Client: The target is a DUF3617 family protein from Pseudoduganella, possibly just one domain of it: MLKCLLGAALTLAAMNASACTFSWHTYGENAIRNKLDDKIGAHVPDLYCKKFNKNHQIVIQFNAYTLNNMCVGHAIASIRKRGTETLQVNTRNAVVTDTNCRTSGGANELAAQASLNALDDLMSELDSWKVK

The starting nanobody is: QVKLQQSGGGLVQPGGSLRLSCAASESISSIVRNGWYRQAPGNQRELVATITRNGRRYYADSVKGRFTISRDNAKNTVYLQMNNLEPGDTAVYYCNLQNRVAGFIAIAYWGQGTQVTVSS

Structure prediction before any mutation:
Amino acid sequence: MLKCLLGAALTLAAMNASACTFSWHTYGENAIRNKLDDKIGAHVPDLYCKKFNKNHQIVIQFNAYTLNNMCVGHAIASIRKRGTETLQVNTRNAVVTDTNCRTSGGANELAAQASLNALDDLMSELDSWKVK
Amino acid sequence: QVKLQQSGGGLVQPGGSLRLSCAASESISSIVRNGWYRQAPGNQRELVATITRNGRRYYADSVKGRFTISRDNAKNTVYLQMNNLEPGDTAVYYCNLQNRVAGFIAIAYWGQGTQVTVSS
């Protein structure tokens, strides 16, 4: 039995490297979401599980773009109270570009990478958050 | 401009070991993550392993327990130690580096690719 197991059917892939089963929601293409399912748990620390997970949800918004010979992935990571669409003021952006990329699959990979980068930045700031 | 130079591939028998290296052309003060990808003929490029700025690691299920990613910041180099190699590991391996260049913006850099062939 894993620690902090909440609704195991919801986030089984997140359990491999996280101290808890956490709630998370995404806005954007499912192809990008699918790249995150088995990776996101490694980016959510014990502190999030202890302080925020009961009443909050991780939110990641992502977009992928192809521009001639360049791909761009963009993501915004934040937390919000469960059951609301109100985002907290503590958001983190990330952009990853690749000038040798021309495919939608490549751009989707960059958006997934940007998502994890934004989440890492967000999680690095947890001790300084004033969230109720 | 960061350039990534790969080395260490080659031909090896099943059960053998190889260590891939990926050296950056300059000191990278704002690394976001490093990664190793591979691509076999006729397949899409797949993620093999990543290591984040803070040292968190991810491995694809197919290599877990056999492969280890590591980073030496003093040498600007990331490594992939590959043990107990199988014919299914045959592919061109690409290293990847994301360097934060301004605020929340990172640029992805790729190495030139290194062939790994596992054959008796």

Consultant: Every structure and every effect on binding discussed here comes from computational prediction, not from an experiment.

Client: Numbering sequentially along each chain, the first round puts Arg33Asn/Phe104Ile into the nanobody. What happens?

Consultant: Arg33, in CDR1, hydrogen-bonds to the target's Asn117 and forms a salt bridge with its Asp120. Phe104, in CDR3, rests on the target strand at Asn93, Ala94 and Val95, pairing backbones with Val95. The variant scores about level with the start, which remains the parent sequence. Asn33 only grazes Asn117, while Ile104 keeps the backbone bond and the packing on Asn93 and Val95. Neither the salt bridge nor the aromatic ring seems indispensable in this combination.

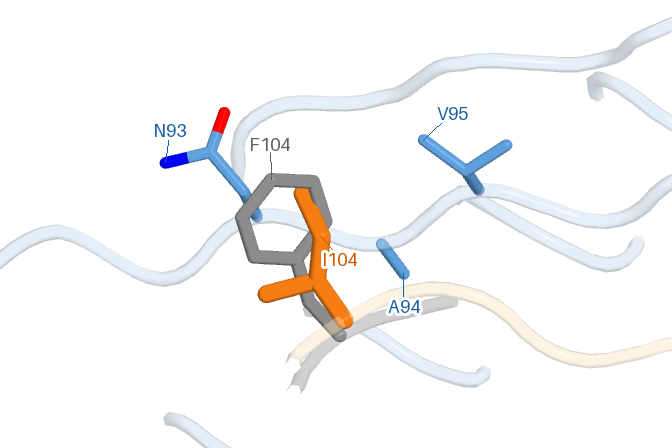
Phe104Ile beside target Asn93, Ala94 and Val95, with the old side chain gray, the new one orange and target residues blue. Only one of the repeated predictions is pictured each time, with dashes for its possible hydrogen bonds; the text follows the consensus of the predictions, so the two can differ.

Client: What about Ala106Val?

Consultant: Ala106 of CDR3 makes backbone hydrogen bonds with the target's Val95 and Thr97, like one sheet strand beside another. The variant is predicted to bind much more weakly, and it has no reliable placement on the target. Valine normally suits strands, so the likely problem is too little room for its branched side chain.

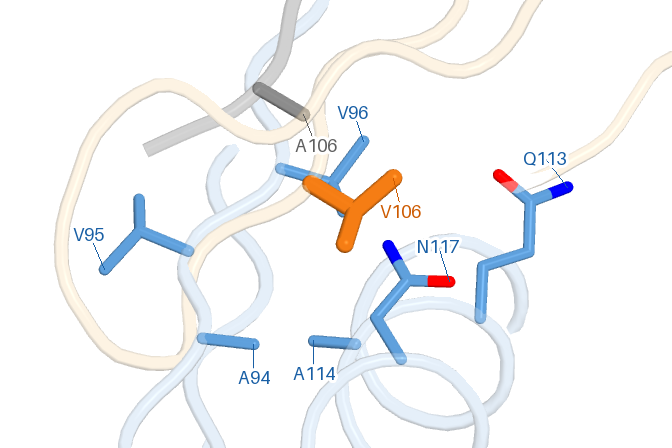
Ala106Val overlaid on the parent's pose, near target Ala94, Val95, Val96, Gln113, Ala114 and Asn117.

Client: And Val32Leu/Gln98Phe?

Consultant: Val32 in CDR1 just brushes the target's Asn117. Gln98 in CDR3 lies against target Val96 and hydrogen-bonds to Gln113 and Asn117 on a helix. This pair comes out far behind in the prediction, with no dependable binding mode. A bulky phenylalanine cannot replace the amide's hydrogen bonds, which is a plausible cause, though Leu32 may contribute.

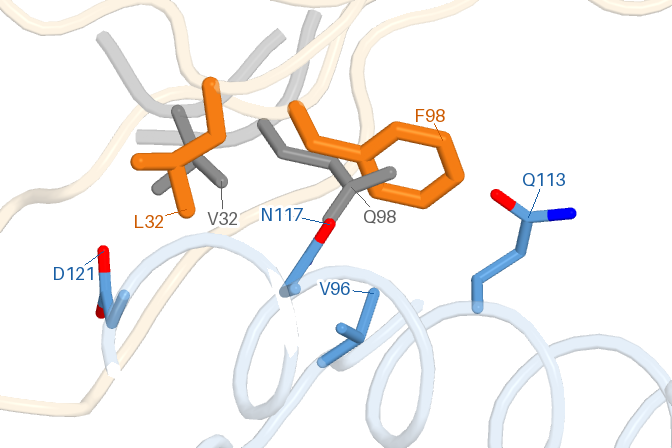
Gln98Phe and Val32Leu with target Val96, Gln113, Asn117 and Asp121.

Client: How does Arg33Ser/Phe104Asp do?

Consultant: It replaces the arginine that reaches the target's Asn117 and Asp120, and the ring covering its Asn93 to Val95. The modelled interaction gets much weaker, and the pose is uncertain. Since the first round tolerates losing both residues, I suspect the particular replacements, especially a charged aspartate against a largely nonpolar patch.

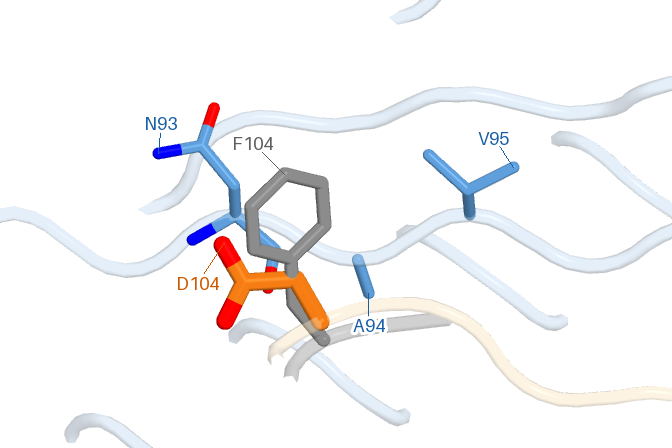
Phe104Asp next to target Asn93, Ala94 and Val95.

Client: Next is Phe104Leu/Ile107Phe.

Consultant: Phe104 covers that same stretch of target strand, while Ile107, also in CDR3, makes only glancing contact with target Thr97. The variant scores below the parent sequence and cannot be placed with confidence. Leucine may fit differently from isoleucine, or the ring at 107 may disturb the loop; the two effects cannot be separated.

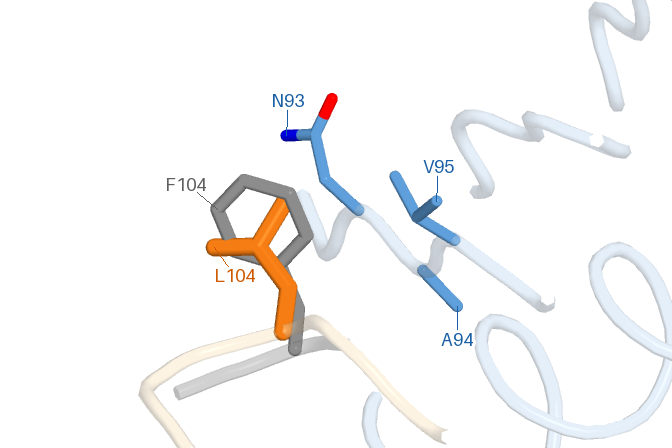
Phe104Leu alongside target Asn93, Ala94 and Val95.

Client: What do you make of Ile105Val/Ala108Val?

Consultant: Both are in CDR3, where Ile105 leans on the target's Val95 and Ala108 pairs backbones with its Thr97. The variant is predicted to bind much more tightly and becomes the parent sequence. Val105 still meets Val95, and Val108 keeps the backbone bond while adding packing against target Asp98. That added contact and valine's preference for strands could explain the gain, though neither mutation is tested alone. It comes despite the nanobody's Asp61 now sitting near the like-charged target Asp38.

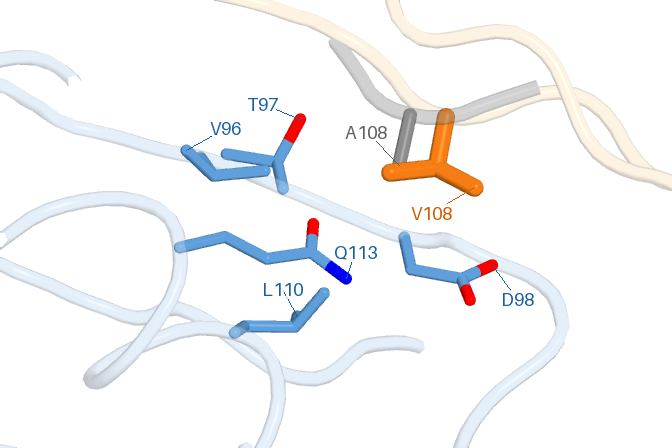
Ala108Val among target Val96, Thr97, Asp98, Leu110 and Gln113.

Client: From there, Tyr58Lys/Ile107Val?

Consultant: Tyr58 in CDR2 hydrogen-bonds to the target's Asp38 and lies over Asp38 and Lys39 in a loop; Ile107 skims target Thr97. The pair comes out behind in the prediction. Val107 skims Thr97 too, but Lys58 hardly engages Asp38, Lys39 or Ala42. Elsewhere, framework Tyr37 loses its hydrogen bonds to target Glu109 and Gln113, and the nanobody's Arg56 loses its salt bridge to Asp120. Perhaps the tyrosine ring steadies this whole side of the interface.

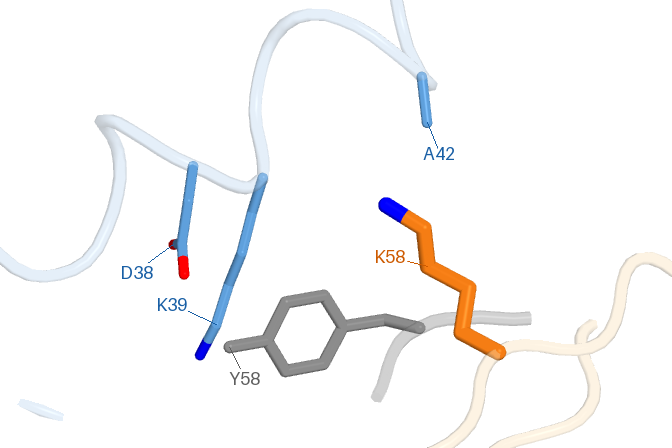
Tyr58Lys facing target Asp38, Lys39 and Ala42.

Client: How about Gln98Ile/Val108Gln?

Consultant: Gln98 links the target's Val96 with its Gln113 and Asn117, and Val108 holds its Thr97 and Asp98. This variant scores far below the parent sequence, without a trustworthy pose. Position 98 again loses its hydrogen-bonding group, and 108 trades compact packing for a long polar chain. Either could be responsible.

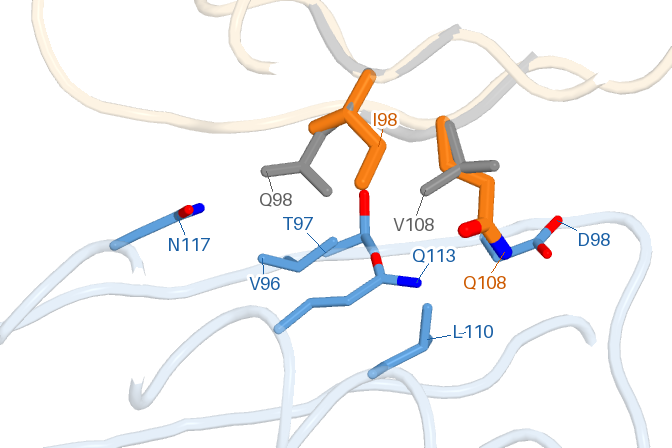
Val108Gln and Gln98Ile overlaid on the parent's pose, with target Val96, Thr97, Asp98, Leu110, Gln113 and Asn117.

Client: What does Val32Ser do?

Consultant: Val32 has only its faint contact with the target's Asn117. With serine there, the modelled interaction gets weaker. Ser32 is just as marginal, the nanobody's Arg53 gains a salt bridge to target Asp121, and its Tyr37 loses the hydrogen bond to Glu109. These contacts don't clearly explain the drop; valine may help shape CDR1.

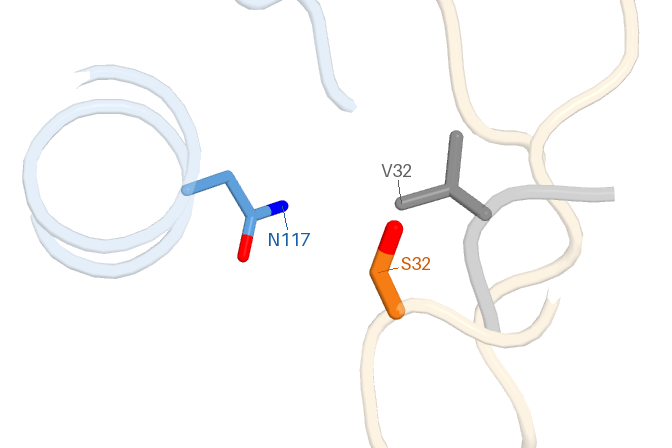
Val32Ser near target Asn117.

Client: Then Phe104Leu/Ala106Pro?

Consultant: Phe104 sits over the target's Asn93 to Val95, and Ala106 bonds through its backbone to Val95 and Thr97. Predicted binding is much weaker, and no convincing complex emerges. Proline lacks the backbone NH used in strand pairing, so it probably breaks the pattern, although Leu104 also appears in an earlier variant that falls behind.

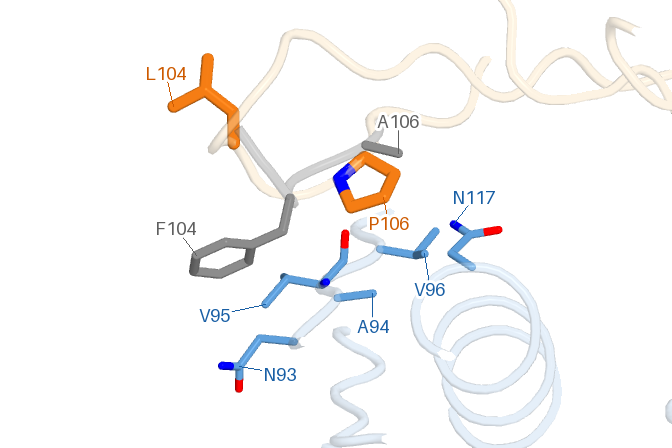
Ala106Pro and Phe104Leu overlaid on the parent's pose, by target Asn93, Ala94, Val95, Val96 and Asn117.

Client: What happens with Arg33Asn/Arg56Met?

Consultant: In the current parent sequence, Arg33 hydrogen-bonds to the target's Asn117. Arg56, in CDR2, hydrogen-bonds to its His43 and forms a salt bridge with Asp120. The variant scores below the parent. Asn33 scarcely reaches Asn117, and Met56 only grazes Ala42, His43 and Asp120, though the nanobody's Gln98 gains packing on Gln113. The likely cost is giving up polar contacts at both positions without a snug replacement.

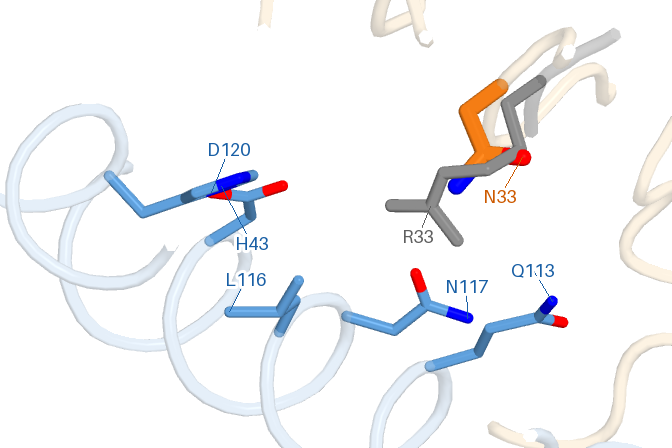
Arg33Asn with target His43, Gln113, Leu116, Asn117 and Asp120.

Client: And Ala106Ser?

Consultant: Ala106 is in the middle of the strand pairing, bonded to the target's Val95 and Thr97. Serine comes out ahead in the prediction and joins the parent sequence. The backbone bonds all persist, and the nanobody's Arg56 now also packs against target His43. Serine is presumably small enough to fit, but no new bond from its hydroxyl appears to explain the gain.

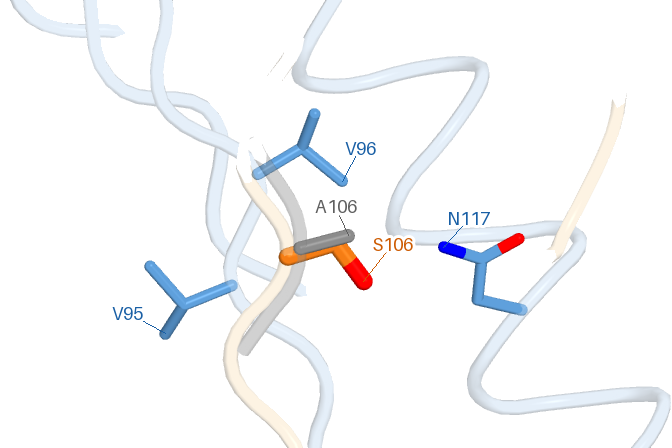
Ala106Ser beside target Val95, Val96 and Asn117.

Client: What about Ser106Asn?

Consultant: Ser106 carries those same backbone bonds to the target's Val95 and Thr97. The modelled interaction gets much weaker. Asn106 keeps the pairing, adds a hydrogen bond to the Val95 backbone and presses on Val96, but the nanobody's Val105 loses its packing on Val95. A larger side chain may nudge the strand out of place, so extra contacts need not mean a better fit.

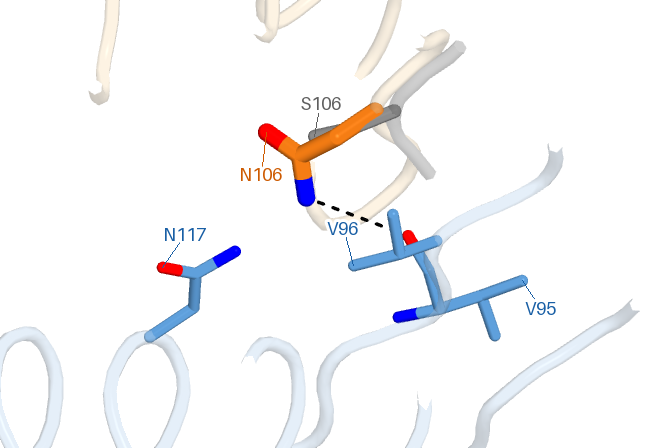
Ser106Asn against target Val95, Val96 and Asn117.

Client: How does Arg33Gly/Arg100Lys fare?

Consultant: Arg33 bonds to the target's Asn117, and Arg100 in CDR3 makes a salt bridge with its Asp121. The pair scores far below the parent sequence. Lys100 preserves the salt bridge, whereas Gly33 has no stable contact. Glycine might loosen CDR1 as well as removing a bond, but lysine may also be an imperfect substitute.

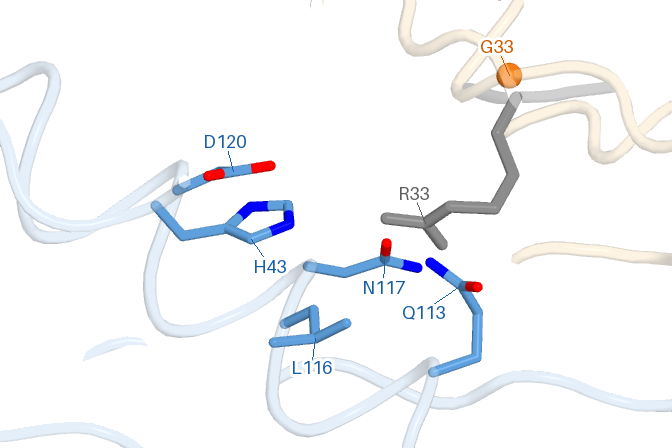
Arg33Gly near target His43, Gln113, Leu116, Asn117 and Asp120.

Client: Now Tyr58Glu/Ile107Val?

Consultant: Tyr58 lies on the target's Asp38 and Lys39, bonding to Asp38, and Ile107 is at the fringe of Thr97. This variant is predicted to bind more weakly. Glu58 merely brushes Lys39, and Val107 stays peripheral. The nanobody's Tyr37 loses its hold on target Glu109, and its Arg56 loses a bond to the Ala42 backbone. Neither charge seems to replace the ring, with the caveat that both variants also carry Val107.

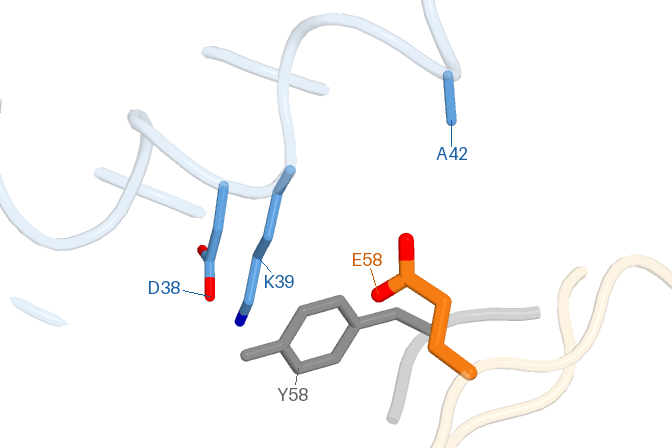
Tyr58Glu opposite target Asp38, Lys39 and Ala42.

Client: What of Arg56Gln/Tyr58Arg?

Consultant: Arg56 packs against and hydrogen-bonds to the target's Ala42 and His43, and pairs with its Asp120. Tyr58 covers target Asp38 and Lys39. The variant falls far behind in the prediction, and its placement is unreliable. Changing both CDR2 anchors probably leaves too little holding this side.

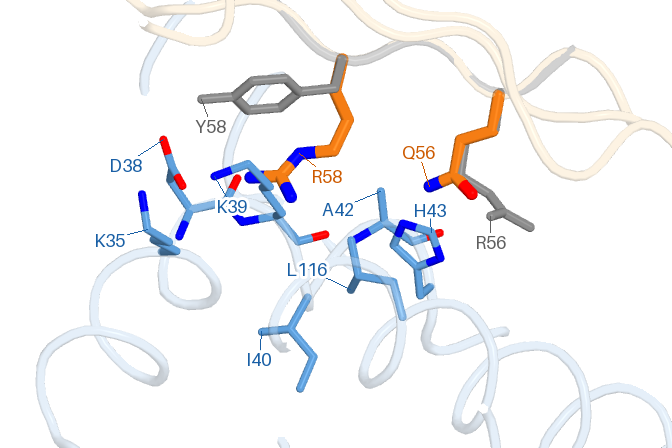
Tyr58Arg and Arg56Gln overlaid on the parent's pose, with target Lys35, Asp38, Lys39, Ile40, Ala42, His43 and Leu116.

Client: And Arg56Leu/Ala102Ser?

Consultant: Arg56 has those contacts with the target's Ala42, His43 and Asp120, while Ala102 in CDR3 has no consistent partner. The modelled interaction gets stronger, so both mutations enter the parent sequence. Leu56 packs on Ala42 and His43 without the hydrogen bonds or salt bridge, and Ser102 remains free. Close packing may matter more than charge at 56, with leucine fitting better than the loosely seated methionine, though Ser102 could help indirectly.

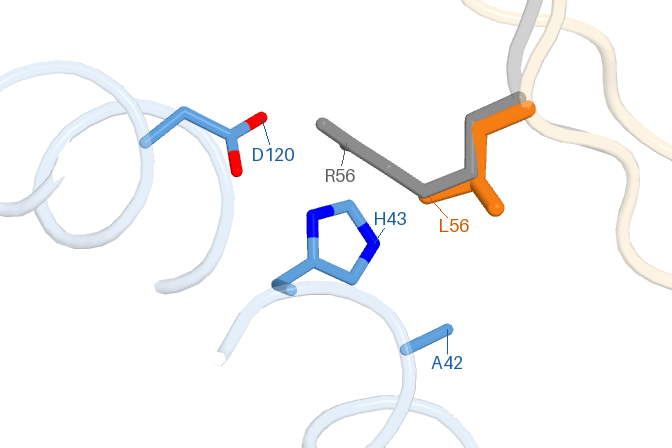
Arg56Leu with target Ala42, His43 and Asp120.

Client: What does Val105Ala do?

Consultant: Val105 rests against the target's Val95. Alanine scores far below the parent sequence and yields no well-defined pose. Isoleucine and valine both make this contact, so the position seems to need a branched, nonpolar side chain that also favors a strand.

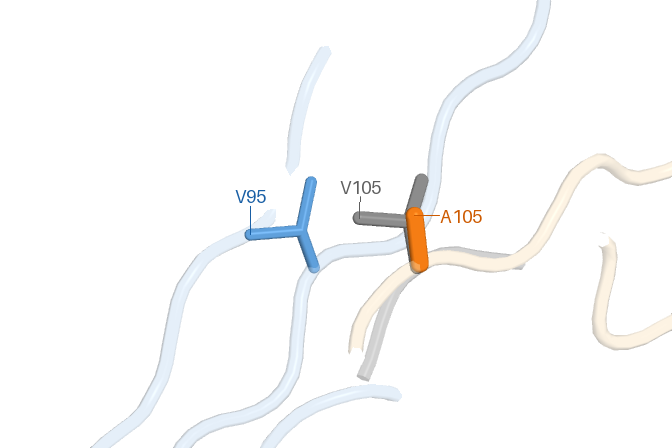
Val105Ala overlaid on the parent's pose, next to target Val95.

Client: Which design is best overall?

Consultant: The one carrying Arg56Leu/Ala102Ser/Ile105Val/Ala106Ser/Ala108Val. It has a confidently modelled interface and is predicted to bind much more tightly than the start. Its sequence is: QVKLQQSGGGLVQPGGSLRLSCAASESISSIVRNGWYRQAPGNQRELVATITRNGLRYYADSVKGRFTISRDNAKNTVYLQMNNLEPGDTAVYYCNLQNRVSGFVSIVYWGQGTQVTVSS

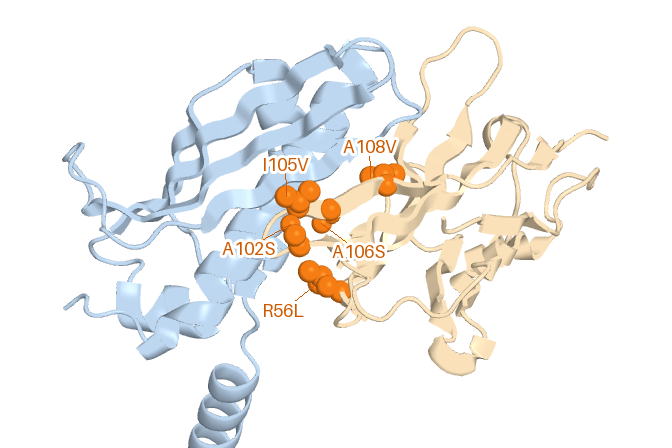
The final complex, with the target pale blue, the nanobody pale orange and side chains that differ from the start as orange spheres.

Client: So what does this target want from a binder?

Consultant: The predictions favor a CDR3 that pairs backbones with the target strand at Val95 and Thr97. Along it they favor phenylalanine or perhaps isoleucine at 104, valines at 105 and 108, and a small residue at 106, preferably serine.

Polar groups meet the neighboring target helix: the binder's Tyr37 bonds to Glu109 and Gln113, its Gln98 to Gln113 and Asn117, its Arg33 to Asn117, and its Arg100 to Asp121. Framework Trp110 bonds to target Asp98. In CDR2, the favored residues are Leu56 against target Ala42 and His43, and Tyr58 over Asp38 and Lys39.

The clearest things to avoid, each shown by a single mutation, are valine or asparagine at 106, alanine at 105 and serine at 32. Paired mutations also argue, less firmly, against proline at 106, aspartate or leucine at 104, nonpolar residues at 98, glycine at 33 and a charged residue in place of Tyr58.